# A nanobody against a Parcubacteria cupin

The target was a cupin type-2 domain-containing protein from the Parcubacteria group.

Target sequence: MKYFRANQHDVIDNINFRNVVYTAKHIQIVFMSVPAGEEIGEEVHDKHDQTFVIVAGEAKVIIGAEKIPVHPGDLIVIPVGVYHNVKSLGPHDLKMYSFCSPPHHPPKTIHPTRESAVSFQEH

Starting nanobody, numbered sequentially rather than by an antibody scheme: QVQLQESGGGLVQAGGSLRLSCVASGRTISGYANVWFRQAPGKERKFVAAIRGGGTYYAESVKGRFTISRDNAKNTVHLQMNSLKPEDTAVYYCHSHLIDDDDDYWGKGTQVTVSS

All structures here were predicted, and each effect came from comparing computed interfaces, with nothing measured.

## The CDR2 and CDR3 contacts

Trial 1 made the mutation R52E in the nanobody's CDR2, where the arginine formed salt bridges with the target's E39 and E42. Placed in the starting design, R52E shifted predicted binding very unfavorably. No reliable docked structure emerged, and the starting design remained the baseline. The likely reason was electrostatic: a carboxylate now faced the glutamates that the arginine had balanced.

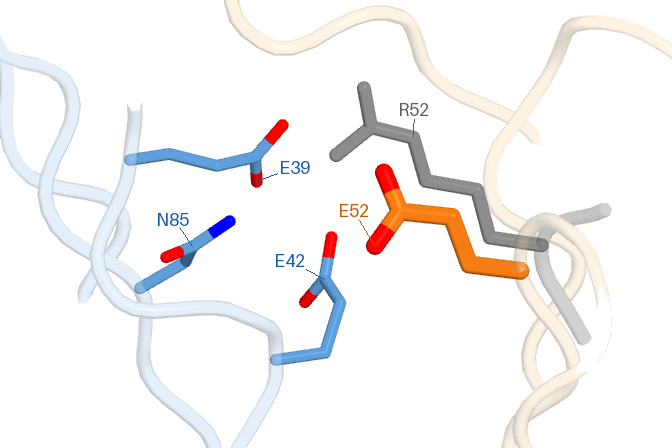
R52E near the target's E39, E42 and N85, with the old side chain gray, the new one orange and target residues blue. Only one of the repeated predictions is pictured each time, with dashes for its possible hydrogen bonds; the text goes by what most predictions agree on, which may be fewer bonds.

Trial 2 combined R52K/L98S, replacing that same arginine and a CDR3 leucine held to the target's K67 by a backbone hydrogen bond. As I read it, the pair was a gain for predicted binding, and it became the baseline. K52 kept the salt bridges to E39 and E42, and S98 kept the backbone bond. Lysine may have fitted the glutamates better, or serine may have removed needless hydrophobic surface, but the unchanged contacts could not say which mutation helped.

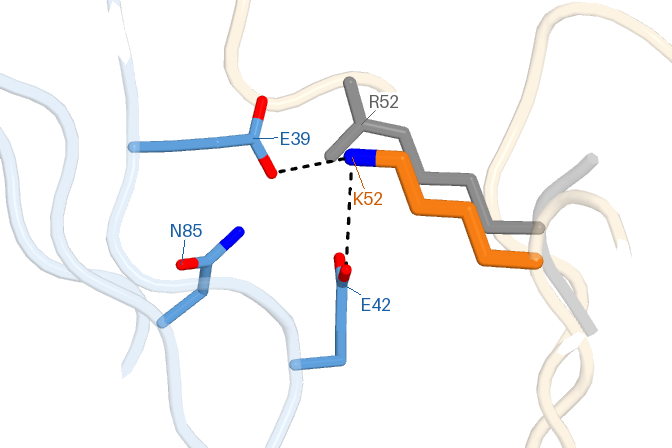
R52K with the target's E39, E42 and N85.

Trial 3 made H97Y/D102E in CDR3. H97 lay against the target's I62, K67 and Y83, while D102 only grazed K60 and K67. With these mutations the modelled complex stayed about as stable as before, and neither was kept. Y97 preserved the histidine's packing and added hydrogen bonds to the target's E42 and Y83, and the nanobody's Y57 reached Y83 too. E102 merely brushed K67, and the nanobody's D103 lost its backbone bond to that lysine, so gains and losses may have cancelled.

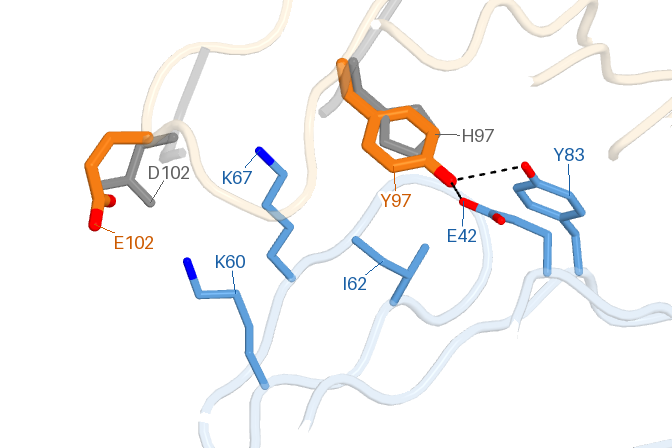
H97Y and D102E among the target's E42, K60, I62, K67 and Y83.

Trial 4 made Y57W/H97Y, pairing the same histidine replacement with a change to the CDR2 tyrosine that rested on the target's E42. Relative to the baseline, the pair raised predicted affinity, and both mutations were carried forward. W57 hydrogen-bonded to the backbone of E42 and spread across the target's E42, E43 and V44 loop. Y97 again bonded to E42 and Y83, while the nanobody's E60 slipped off the target's D46. The broad indole plausibly suited that loop, but W57 was never tried without Y97, so the credit belonged to the pair.

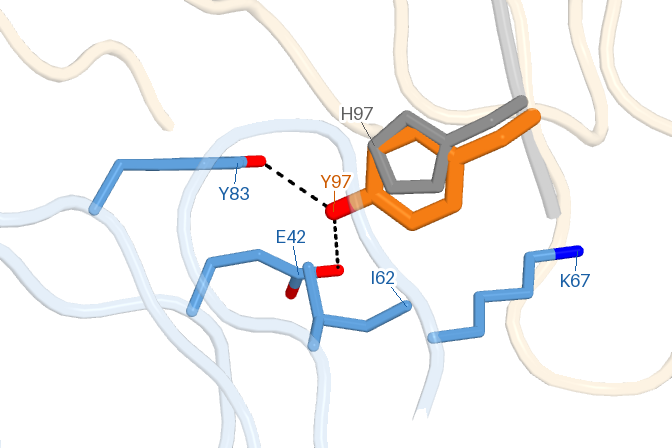
H97Y with the target's E42, I62, K67 and Y83.

## The aspartates of CDR3 and the surrounding loops

Trial 5 made Y58M/D101Q. Y58 in CDR2 had only a glancing contact with the target's V44, and D101 made a backbone hydrogen bond to K67. Introduced into the baseline, these mutations shifted computed binding unfavorably and were dropped. M58 remained marginal and Q101 had no lasting contact. The nanobody's D102 and D104 gained salt bridges to K67, but S98 lost its bond there and Y97 let go of the target's Y83. I suspect that this rearrangement of CDR3 was the cost, though either mutation could have caused it.

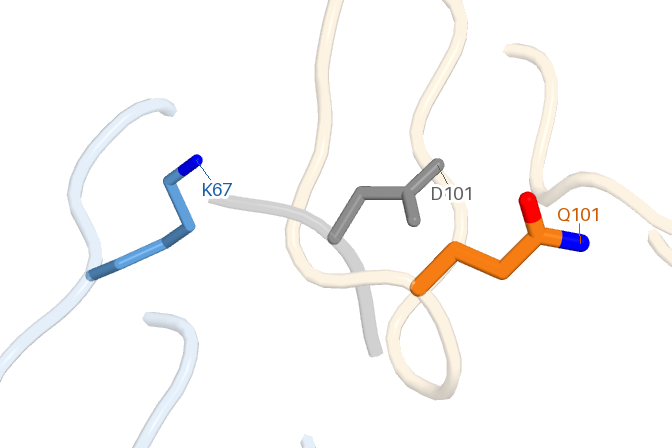
D101Q beside the target's K67.

Trial 6 made I29V/D101E, changing a CDR1 isoleucine with no consistent target contact and the aspartate bonded to K67. To my eye this was a non-event for predicted binding, and the baseline stood. V29 stayed off the target, and E101 kept the backbone bond. The nanobody's D103 lost its own bond to K67, and E60 returned to the target's D46. Both substitutions preserved the character of the side chain, which probably explained the tolerance.

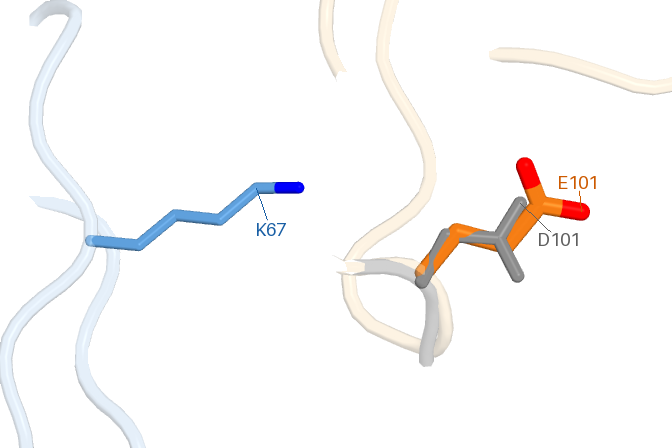
D101E beside the target's K67.

Trial 7 made W57M/D103V, replacing the tryptophan on the target's E42 to V44 loop and an aspartate with a backbone bond to K67. Owing to this pair, the predicted complex weakened, and it was not kept. M57 still covered the loop and even reached the target's Y83 and F120, but lacked the hydrogen bond to E42. V103 made no persistent contact. As in trial 5, the nanobody's D102 and D104 bridged to K67 while Y97 left Y83, this time losing its bond to E42 as well. The extra contacts apparently could not replace those of the two aromatic residues.

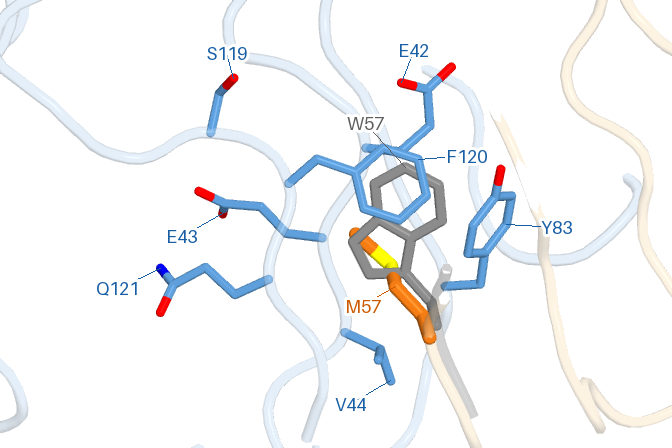
W57M with the target's E42, E43, V44, Y83 and F120.

## Around the target's Y83 and I62

Trial 8 made V35D in CDR1, at a valine that sat against the target's Y83. Compared with the baseline, it sharply lowered predicted affinity and was discarded. The nanobody could no longer be placed with confidence. Aspartate is close to valine in size, so the probable problem was burying a charge against an aromatic ring, with the target's acidic E42 nearby.

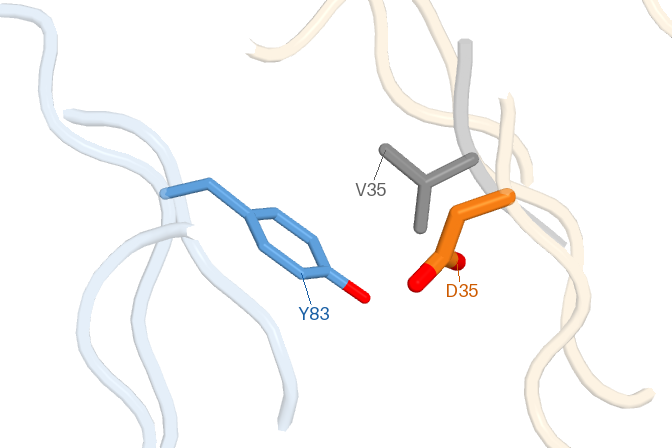
V35D next to the target's Y83.

Trial 9 made A50P/I99Y. A50 in CDR2 also touched the target's Y83, while I99 in CDR3 lay across I62, N85 and K87 and made a backbone bond to K60. Added to the baseline, the pair shifted modelled binding very unfavorably and was set aside. There was no dependable complex to inspect. Proline could have distorted the strand leading into CDR2, or tyrosine could have been too bulky at position 99, and the trial did not separate these possibilities.

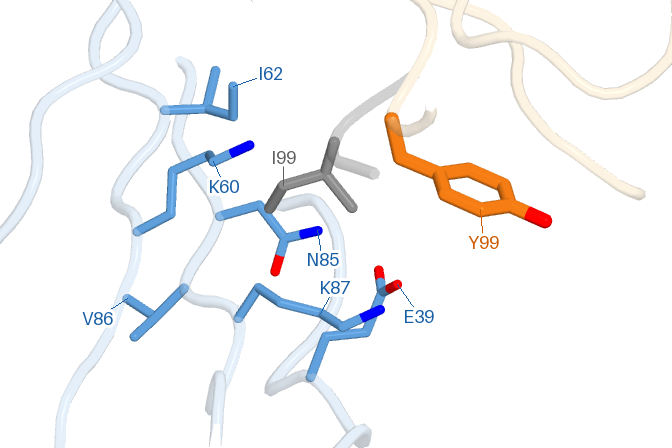
I99Y, laid onto the earlier design's pose, with the target's K60, I62, N85 and K87.

Trial 10 made I99L alone, at that same isoleucine over the target's I62, N85 and K87. The way I see it, this was a gain for predicted binding, and it entered the baseline. L99 kept those contacts and extended its packing to K60 and K67. The backbone bond to K60 passed to the nanobody's D101, H95 settled against the target's A65 and E60 against D46, while Y97 came off K67. Leucine branches one carbon farther from the backbone than isoleucine, which probably fitted better among I62 and the aliphatic stems of the lysines.

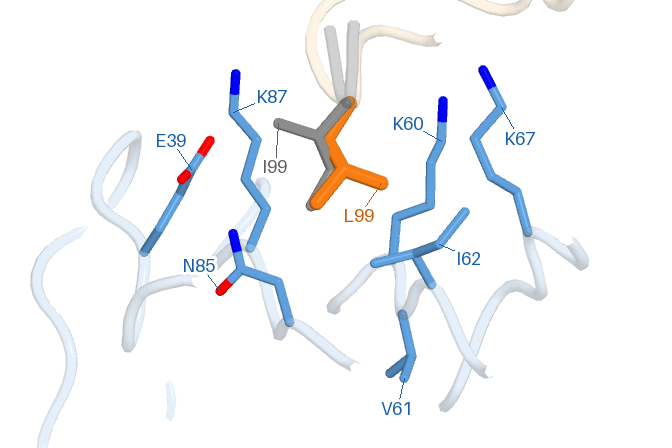
L99 replacing I99 among the target's K60, I62, K67, N85 and K87.

## The lysine face and neighboring positions

Trial 11 made D101E by itself, now that D101 had backbone bonds to both K60 and K67 of the target. The computed complex held about as well as before, and the aspartate was retained. E101 had no stable contact, but the nanobody's H95, Y97 and D104 all picked up contacts with K67. H95 left the target's A65, and E60 and K63 left D46. The backbone bonds of residue 101 therefore seemed dispensable.

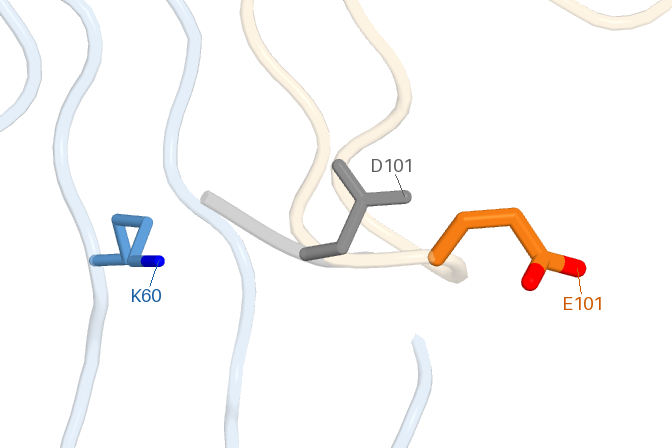
D101E near the target's K60.

Trial 12 made K52Y/D102F, changing the lysine paired with the target's E39 and E42 and an aspartate that now formed a salt bridge with K60. Against the baseline, the pair lowered predicted affinity drastically and was rejected. No credible binding mode was found. Both mutations traded a complementary charge for a bulky ring. Trial 1 made me suspect position 52, but D102F may also have contributed.

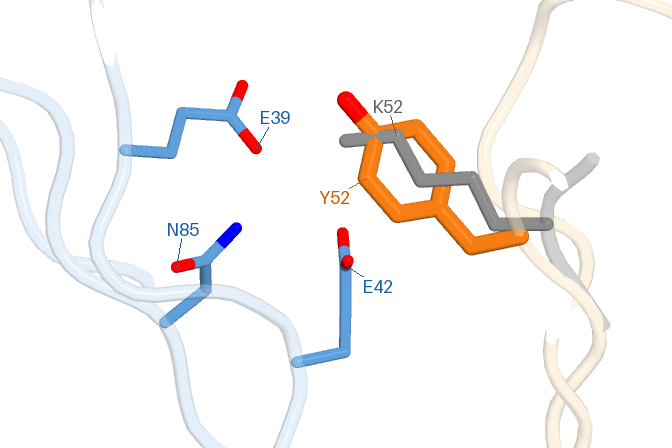
K52Y, laid onto the earlier design's pose, with the target's E39, E42 and N85.

Trial 13 made D103P, at the CDR3 aspartate whose backbone bonded to the target's K67. Placed in the baseline, it left predicted binding about where it was and was not adopted. P103 made no regular contact. The nanobody's W57 gained contact with the target's Y83 as V35 lost it, Y97 regained K67, and L99 bonded to K60, while the contacts of E60 with D46 and H95 with A65 lapsed. Position 103 apparently needed neither its charge nor its bond, which suggested that W57M had been the costlier mutation in trial 7.

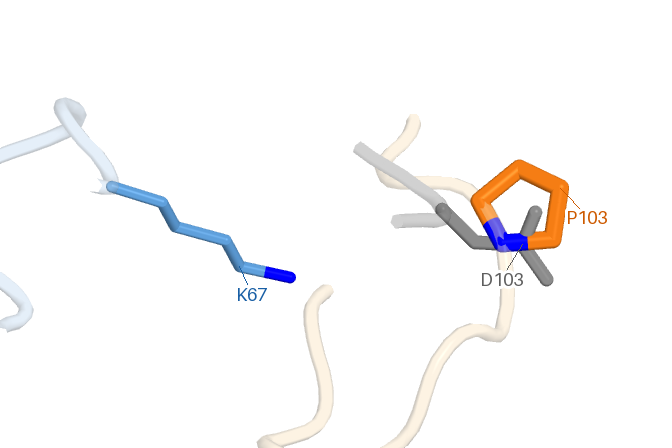
D103P beside the target's K67.

Trial 14 made N34M, at a CDR1 asparagine with no sustained target contact. I would call it a non-event for modelled binding, and the baseline was unchanged. M34 did not engage the target either, presumably because this position faced away from it. The salt bridge from the nanobody's K63 to the target's D46 disappeared, again without evident cost.

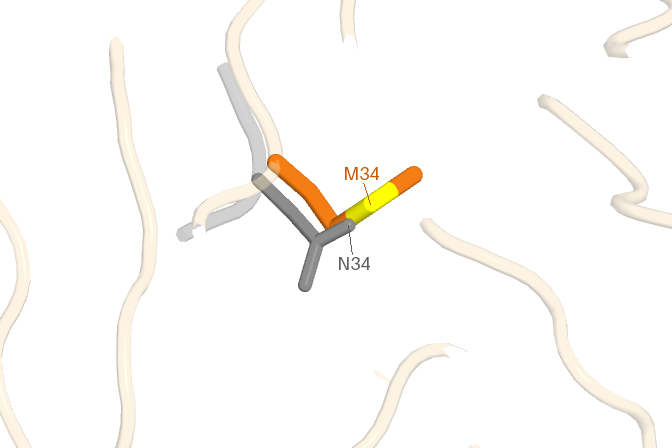
N34M, with no target residue close enough to be drawn.

Trial 15 revisited I29V/D101E with L99 now in place. I29 was still off the interface, and D101 was bonded to the target's K60 and K67. With the pair, the predicted complex remained about as strong, and neither mutation was kept. Neither V29 nor E101 held a target contact, and nothing else changed. This supported the inference that the bonds at position 101 contributed little.

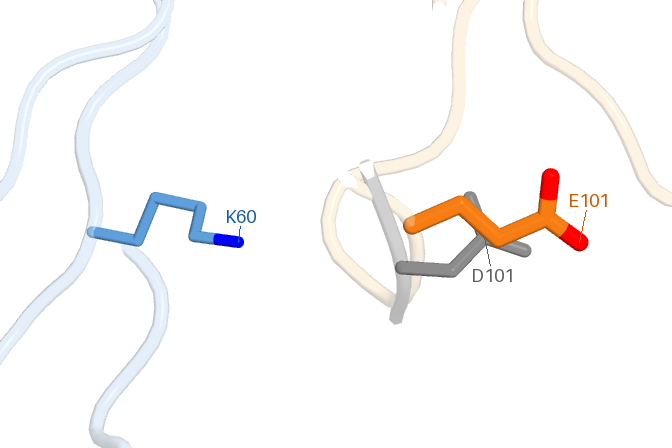
D101E alongside the target's K60.

## CDR1 and CDR2 against Y83 and the glutamates

Trial 16 made V35L, at the valine touching the target's Y83. Relative to the baseline, it lowered predicted affinity, so valine stayed. L35 still touched Y83, but the nanobody's S98 lost its bond to K67, H95 left A65 and E60 left D46. H95, Y97 and D104 made new contacts with K67. My inference was that the larger side chain nudged the nanobody out of its seat, so being hydrophobic was not enough here.

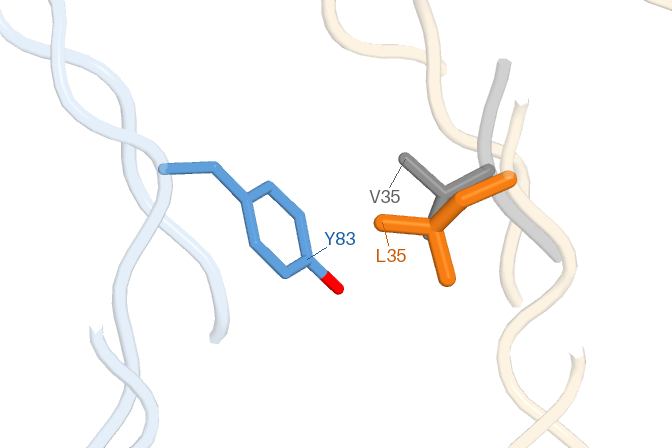
V35L next to the target's Y83.

Trial 17 made A50M/K52Y in CDR2, replacing the alanine against the target's Y83 and the lysine bridging E39 and E42. Put into the baseline, the pair shifted computed binding very unfavorably and was abandoned. The prediction gave no trustworthy arrangement of the two proteins. Methionine may have crowded Y83, and position 52 had again lost its positive charge, though neither effect was isolated.

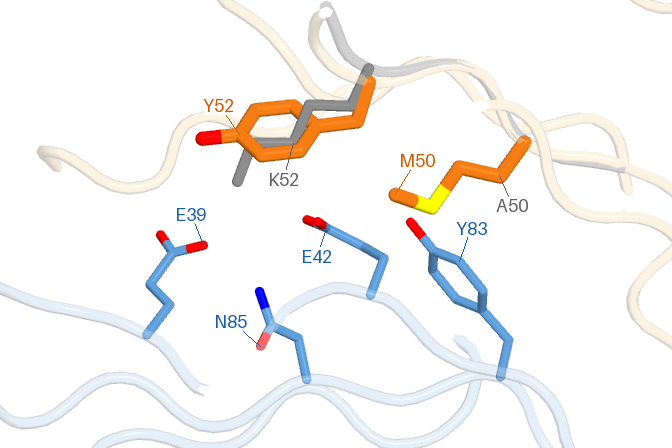
K52Y and A50M, laid onto the earlier design's pose, with the target's E39, E42, Y83 and N85.

Trial 18 made A33G, at a CDR1 alanine that only skimmed the target's E42 and Y83. As I see it, this made no real difference to predicted binding, and the alanine remained. G33 lost those faint contacts, while the nanobody's W57 gained one with Y83. The methyl group had probably been contributing little.

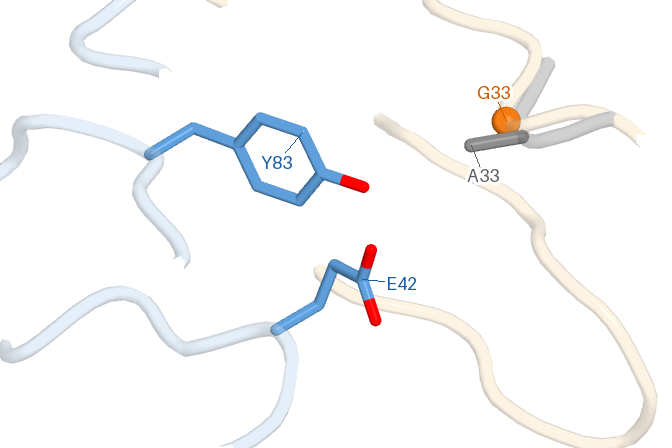
A33G near the target's E42 and Y83.

Trial 19 made V35Y/W57F, changing the valine against the target's Y83 and the tryptophan that lay on E42 and bonded to its backbone. Owing to these mutations, the modelled complex weakened severely, and they were not kept. No convincing docked structure remained. Phenylalanine lacked the indole's hydrogen-bond donor, and tyrosine was larger than the leucine already disfavored at position 35. Crowding there seemed the likelier cause, since the complex had still docked with methionine at 57, but the two were not tested apart.

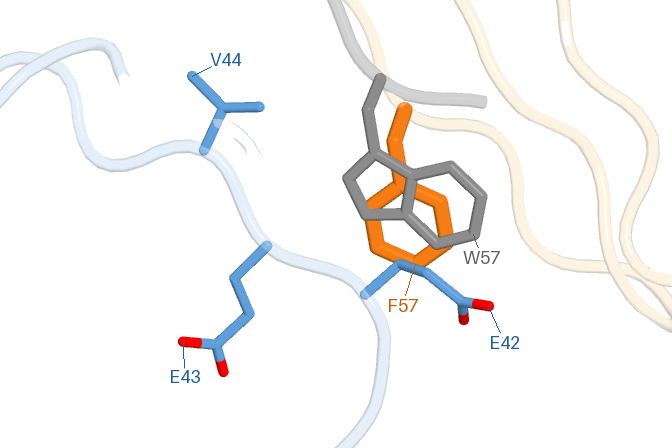
W57F with the target's E42, E43 and V44.

## What the predictions favor

The best design was the one from trial 10, carrying R52K/Y57W/H97Y/L98S/I99L. Its predicted binding was far better than that of the starting nanobody, although the modelled interface was only moderately confident.

Final sequence: QVQLQESGGGLVQAGGSLRLSCVASGRTISGYANVWFRQAPGKERKFVAAIKGGGTWYAESVKGRFTISRDNAKNTVHLQMNSLKPEDTAVYYCHSYSLDDDDDYWGKGTQVTVSS

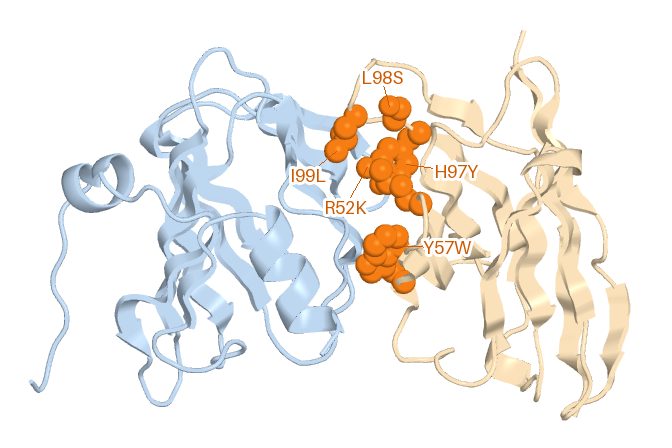
The whole final complex, with the target pale blue, the nanobody pale orange and the side chains that differ from the start as orange spheres.

The predictions favored a positive side chain at nanobody position 52, facing the target's E39 and E42. Lysine or arginine served, whereas every variant with glutamate or tyrosine there lost the docked complex. Against the target's Y83, they favored a compact hydrophobic valine at 35, where both charge and extra bulk were costly. Alanine looked safest at 50, although it was only ever changed alongside other mutations.

They also favored tryptophan at 57 together with tyrosine at 97, rings able both to pack and to donate hydrogen bonds around the target's E42 and Y83. Leucine at 99 suited the surface formed by the target's K60, I62, K67, N85 and K87, and was the only gain traced to a single mutation. Serine at 98 kept the backbone bond to K67, but its own contribution was not isolated.

The acidic stretch of CDR3 complemented the target's lysines while tolerating glutamate at 101 and proline at 103, and the changes at 29, 33 and 34 mattered little. Extra salt bridges to K67 were no sign of better predicted binding. The things to avoid were removing the positive charge at 52, crowding the target's Y83 or burying a charge against it, and pulling the nanobody's Y97 away from that ring.